# Redesigning a minibinder for a cupin domain

Our target is a cupin domain from Serratia fonticola.

Target sequence: MRNTLLDPYEDIPRIAVVTANDHPASSTFPSHTHRRSQFAYAASGTISVFTARENLVVPPQRACWIPAGIDHEMHMRGPVTMLNAFFTPDAARAAGLPDGCRVIGVSPCYKTC

Starting binder: LLNLSEKQQDYALRMVYYYAVGQAEGIPLDEKMIRNLFGIKNKETYKKVKAILDEFYKALDKTDDPKEFAKIFKKYFDEVMKVLENQ

Predicted structure:
Amino acid sequence: MRNTLLDPYEDIPRIAVVTANDHPASSTFPSHTHRRSQFAYAASGTISVFTARENLVVPPQRACWIPAGIDHEMHMRGPVTMLNAFFTPDAARAAGLPDGCRVIGVSPCYKTC
Amino acid sequence: LLNLSEKQQDYALRMVYYYAVGQAEGIPLDEKMIRNLFGIKNKETYKKVKAILDEFYKALDKTDDPKEFAKIFKKYFDEVMKVLENQ
């Protein structure tokens, strides 16, 4: 059994699976992969995402896209509320979504920052 | 795979966000957030884009086939981009 194949979302027969979770400060998700592409939104707090090719910082009210099969590690710099959407890779590729990681502007900073 | 520019890929991901937030329930996007999300400059453009996004969401929510998902996504993505380019 391998860590990359233990994601319970991979067997759900839906194109998209959405979760919302609260994570304590300094929690980490060690390097892992999954067969679904991941859209990770920081509703509050900041997420550092580490891959072999790049390091990303996801500030509050921003998101990152992590294509299926990319090894990644996540660090919560403070308390984080995270919304995740996991998409089947066939749907993501067919829709023309990126094959590399990205930080996405979900909402411009409405307040001064 | 589609040959999207980086700007087009960014807007495609913003449509993914719109869909995912609707699936999450209890995180509705208001007009201000939708205008910011898609770079909408005026109310007329907002009304056009919102109508497209409503149909996009309904159509995607009905499908569980990745090929149909991709066809629907491309159709509504192209419609949104045309409206945004003409504002």

Every structure and outcome here is predicted by computer, and none has been checked by experiment.

## 1. D10E and Y17A

We begin in the binder's first helix, where D10 grazes target R102 and I104, and Y17 rests against target F39, Y41 and V106. With D10E and Y17A, predicted binding is stronger, and this becomes our working design. The glutamate makes no lasting contact, and the alanine keeps only F39. Perhaps tyrosine fits awkwardly, but either substitution could be responsible.

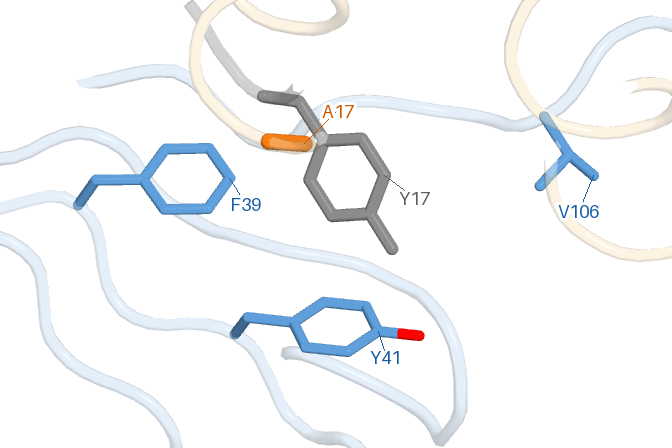
Y17A, with the old side chain gray, the new one orange, and target F39, Y41 and V106 blue. Here and below, any dashes link polar atoms that lie close in one sampled model; the text goes by what most predictions agree on, which may be fewer bonds.

## 2. L1H and R14K

Binder L1 brushes target R93, while binder R14 hydrogen-bonds to the backbone of target G105. L1H and R14K bring a predicted gain, so we keep both. The histidine has no steady partner and the lysine only skims target I104 and G105, leaving the gain unexplained.

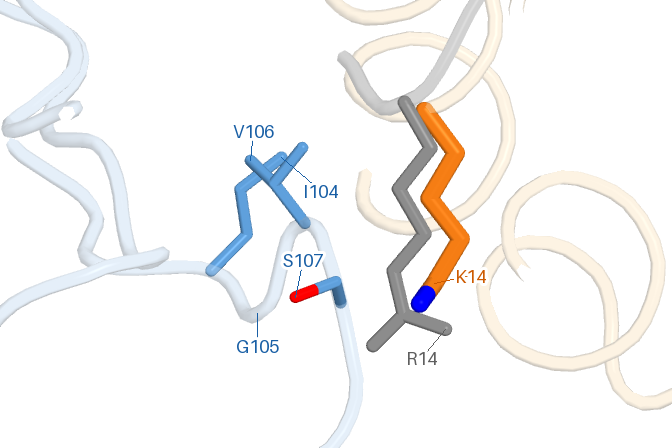
R14K beside target I104, G105, V106 and S107.

## 3. V21E and T63W

Next, V21E replaces a valine lying against target Y41, and T63W a loop threonine grazing target I15. The pair is predicted to destabilize the complex greatly. Both positions keep their contacts, and binder A20 gains target L83. Burying a charge beside Y41 may be costly, though the bulky tryptophan could contribute.

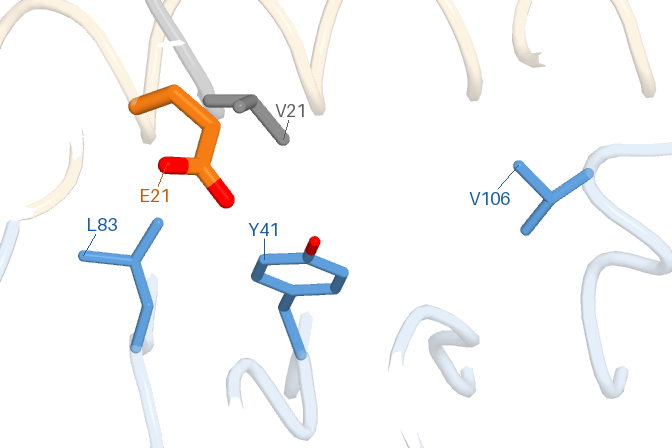
V21E near target Y41, L83 and V106.

## 4. V16T

Binder V16 sits among target F39, F87 and L97. V16T swaps a methyl group for a hydroxyl, and predicted binding is weaker. Threonine keeps both aromatic neighbors but loses L97. Since its shape is so similar, the likely problem is polarity in an oily site.

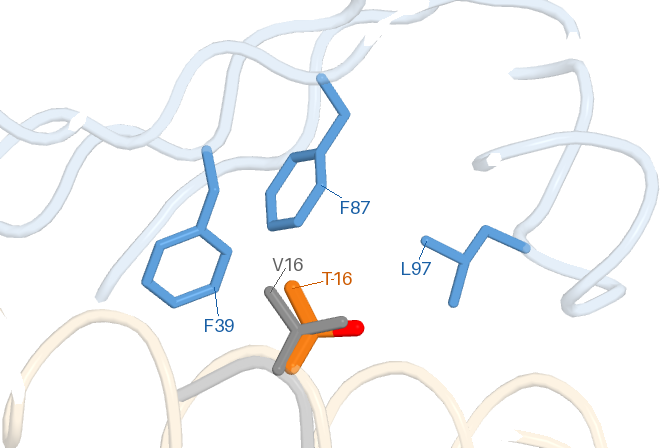
V16T among target F39, F87 and L97.

## 5. L4F and F69Y

Binder L4, in a loop, touches target G96, while F69, in the binder's fourth helix, meets target I15, F87 and A91. With L4F and F69Y, we expect a much weaker binder. It cannot be placed reliably on the target, so we have no new contacts to interpret.

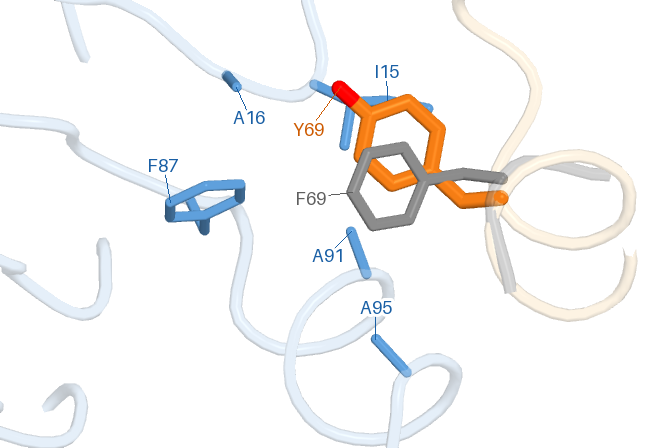
F69Y with target I15, F87, A91 and A95.

## 6. F69Y

Now take F69Y alone, changing the ring that meets target I15, F87 and A91. It is predicted to weaken binding, though less than the pair does. Tyrosine retains only I15, suggesting that this nonpolar patch cannot accommodate a ring lengthened by a hydroxyl.

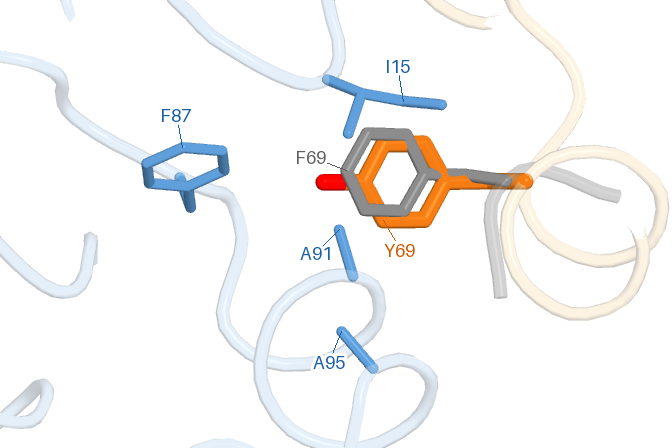
F69Y beside target I15, F87, A91 and A95.

## 7. A17D and K32R

Binder A17 touches target F39, while K32, in the binder's second helix, has no steady partner. A17D and K32R give a predicted loss. Aspartate reaches target F39 and V106, and arginine stays unengaged. A carboxylate against hydrophobic side chains is the likelier cause.

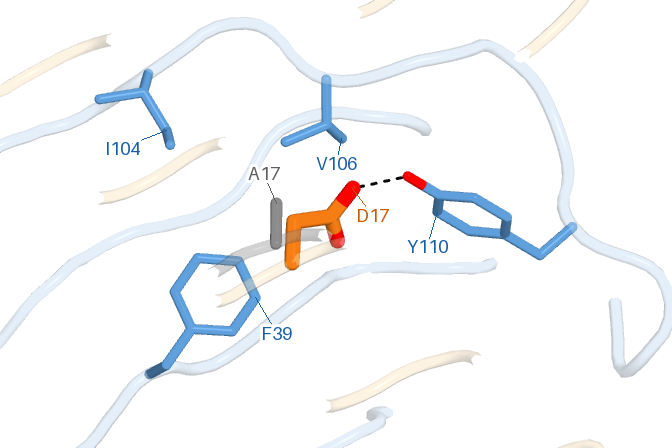
A17D near target F39, I104 and V106.

## 8. L13Y and N36S

Binder L13 nestles among target W65, L97, P98, R102 and I104, and binder N36 touches target P108. After L13Y and N36S, predicted binding is far weaker. No dependable bound arrangement emerges. Tyrosine may overfill the leucine's pocket, but we cannot separate its effect from serine's.

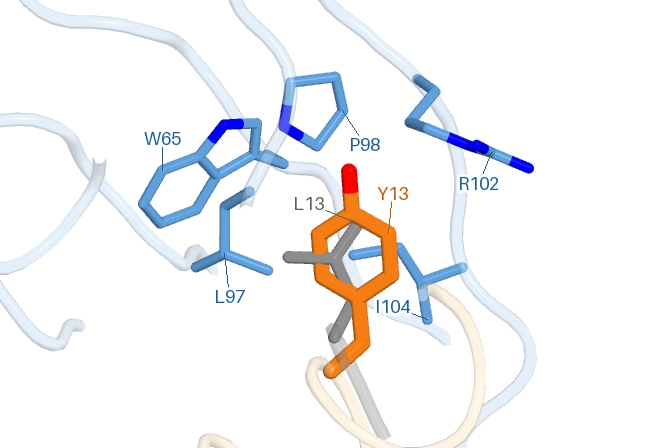
L13Y with target W65, L97, P98, R102 and I104.

## 9. A17M

We return to binder A17, which touches only target F39. A17M is predicted to stabilize the complex and joins the working design. Methionine reaches both F39 and Y41 of the target, while binder F69 gains target A95. A flexible, nonpolar chain can probably mold itself to these aromatic rings.

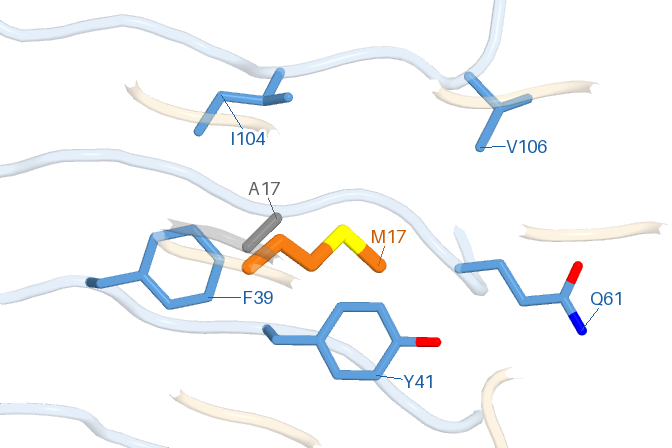
A17M beside target F39, Y41 and I104.

## 10. M17A and Y19W

Binder M17 now lies against target F39 and Y41, and binder Y19 just grazes target A16 and F87. Combining M17A with Y19W produces a large predicted loss. Tryptophan settles against target A16, V18 and F87, but alanine gives up Y41, and binder I27 leaves target A43 and L83. Those losses may outweigh the new packing.

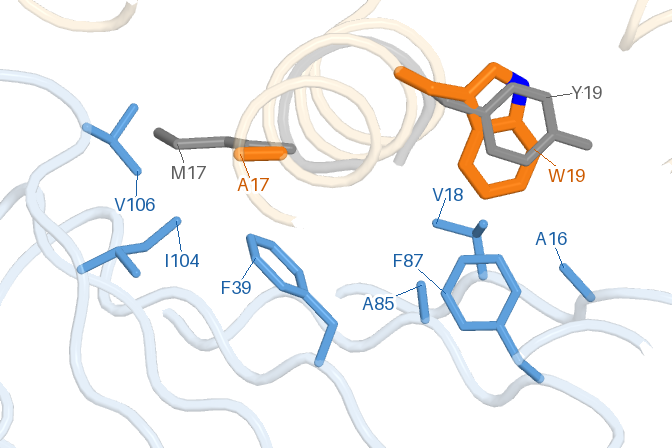
Y19W and M17A near target A16, V18, F39 and F87.

## 11. M17Q and F69T

M17Q alters the residue on target F39 and Y41, and F69T removes the ring touching target I15, F87, A91 and A95. Predicted binding is essentially unchanged, and the working design stands. Glutamine keeps both aromatic partners, while threonine keeps only I15. New contacts may compensate: binder E10 hydrogen-bonds to the backbone of target G105, and binder L60 meets target I15.

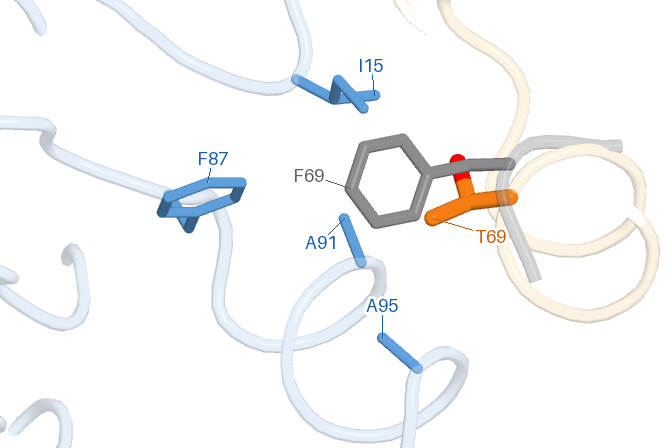
F69T beside target I15, F87, A91 and A95.

## 12. K7Y and D64A

Binder K7 brushes target Y110, and binder D64, in a loop, forms a salt bridge with target R14. K7Y and D64A are predicted to weaken binding. Tyrosine now leans on Y110, but alanine merely grazes target I15. The new packing probably fails to repay the lost charge pair.

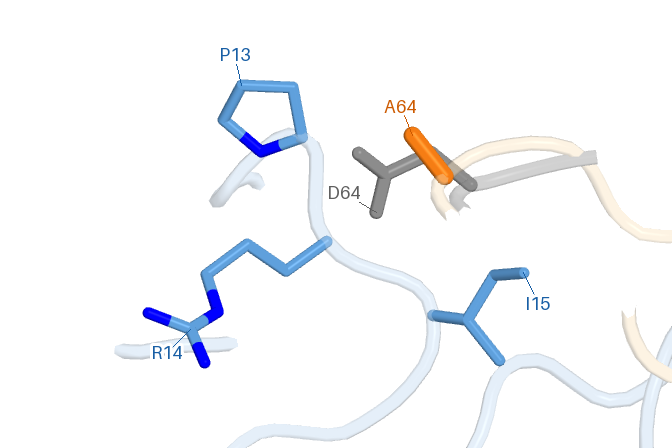
D64A near target P13, R14 and I15.

## 13. G39F and A70M

The binder's loop residue G39 has no steady partner, and its A70 touches target A94. With G39F and A70M, predicted binding is much weaker. Phenylalanine reaches target S107 and methionine keeps A94, yet binder D64 loses its salt bridge and binder I27 leaves target A43 and L83. The added bulk may shift the whole binder.

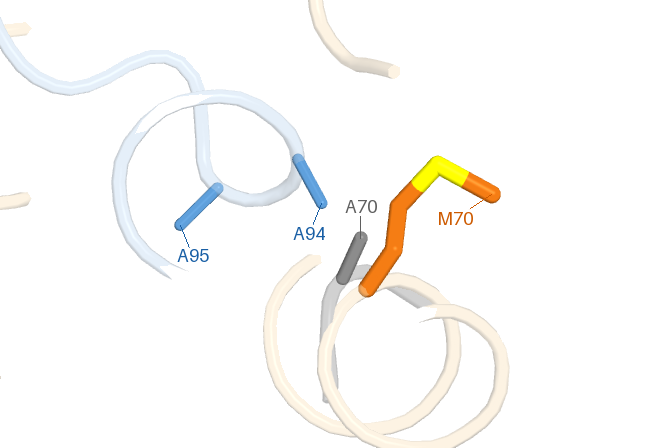
A70M beside target A94 and A95.

## 14. G39Y and F69Y

G39Y replaces that same unengaged glycine, and F69Y alters the ring on target I15, F87, A91 and A95. The predicted loss is large. Binder Y39 hardly reaches target S107, and binder Y69 again holds only target I15. Losing glycine's flexibility may add to the cost we saw for F69Y alone.

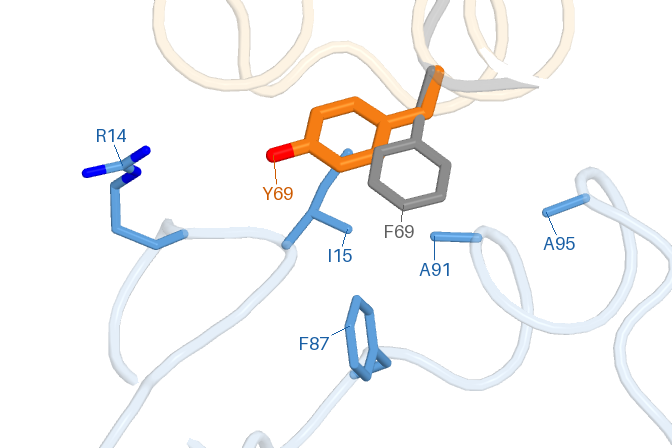
F69Y near target R14, I15, F87, A91 and A95.

## 15. Q9I and F69A

Binder Q9 touches target P98 and hydrogen-bonds to target R102, while binder F69 occupies the patch around target F87. Q9I and F69A are predicted to destabilize the complex severely. We get no trustworthy placement, though losing a hydrogen-bonding group and a large ring together is a plausible cause.

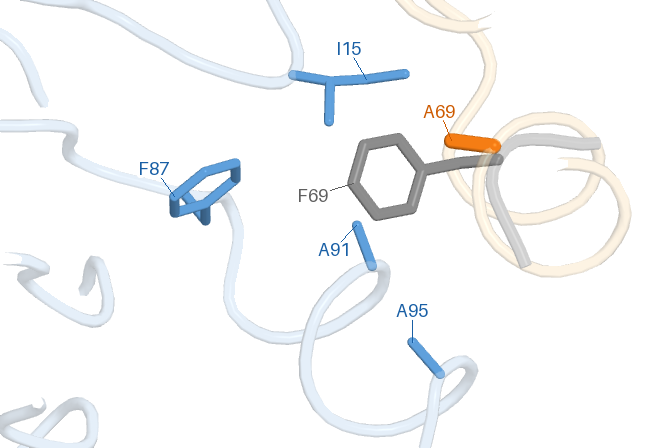
F69A with target I15, F87, A91 and A95.

## 16. Y19W and F77L

Binder Y19 skims target A16 and F87, and binder F77 has no lasting target contact. Y19W and F77L are predicted to strengthen binding, and we carry both forward. Tryptophan covers target A16, V18 and F87, this time with binder M17 in place. Binder H1 also meets target R93, and binder L2 forms a backbone hydrogen bond with target A94. The broader ring probably helps, although F77L may share the credit.

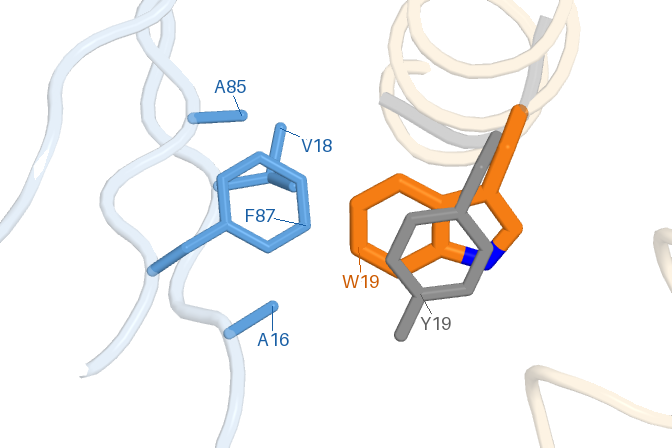
Y19W beside target A16, V18, A85 and F87.

## 17. M17A and N36E

Here binder M17 touches target F39, Y41 and I104, and binder N36 touches target V106. The design with M17A and N36E is expected to be a weaker binder. Alanine retains only F39, and glutamate finds no steady partner. Lost packing at either position could explain it.

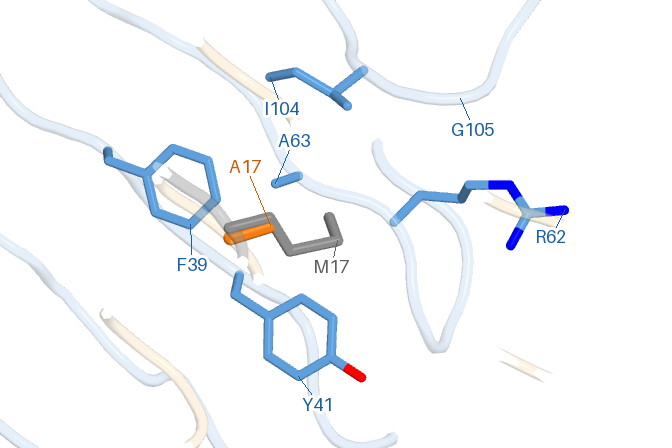
M17A near target F39, Y41 and I104.

## 18. V21Y

V21Y enlarges the valine resting on target Y41. Predicted binding is weaker. Tyrosine still touches Y41, but binder I27 loses target A43 and L83, suggesting that the ring displaces the neighboring binder loop.

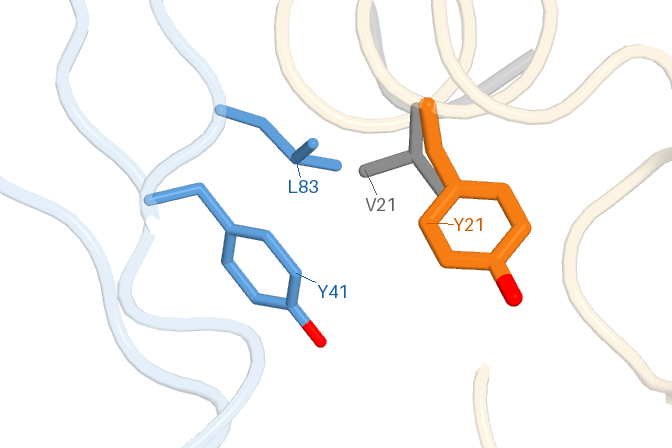
V21Y beside target Y41 and L83.

## 19. A20Y and P66A

Binder A20 sits against target F39, and binder P66 against target D90 and A91. A20Y and P66A are predicted to weaken binding sharply. Alanine keeps proline's partners, while tyrosine touches target V18, F39, L83, N84 and A85 and hydrogen-bonds to the target backbone at T19 and N84. However, binder W19 and Q23 both lose target V18. Tyrosine may crowd its neighbors, or removing proline may unsettle the fourth helix.

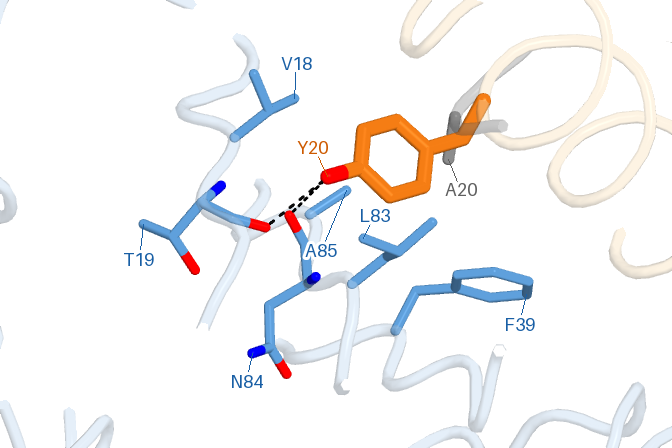
A20Y among target V18, T19, F39, L83, N84 and A85.

## What this target wants

The best overall is design 16, which carries L1H, D10E, R14K, Y17M, Y19W and F77L. Its predicted binding is far stronger than the starting binder's.

Final binder: HLNLSEKQQEYALKMVMYWAVGQAEGIPLDEKMIRNLFGIKNKETYKKVKAILDEFYKALDKTDDPKEFAKIFKKYLDEVMKVLENQ

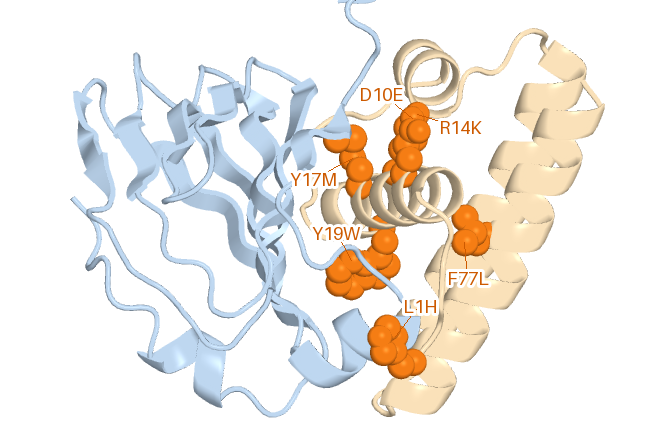
The final complex, with the target pale blue, the binder pale orange and the changed side chains as orange spheres.

So what do we take away? The predictions favor a closely fitted, nonpolar face on the binder's first helix. That means leucine at 13 against target W65 and I104, valine at 16 against target F87 and L97, and methionine at 17 across target F39 and Y41, where glutamine may also be tolerated. They favor compact residues at binder positions 20 and 21, and tryptophan at 19 when M17 and L77 accompany it.

Elsewhere, they favor keeping binder D64 paired with target R14, and binder I27 against target A43 and L83. At binder position 69, phenylalanine is preferred to tyrosine, although threonine is tolerated alongside M17Q.

They argue against charges at binder positions 17 and 21, a hydroxyl at 16, and extra bulk at 13, 20, 21, 39 and 70, though most of these warnings rest on paired substitutions. Above all, extra contacts need not bring a predicted gain when they come at the expense of existing ones.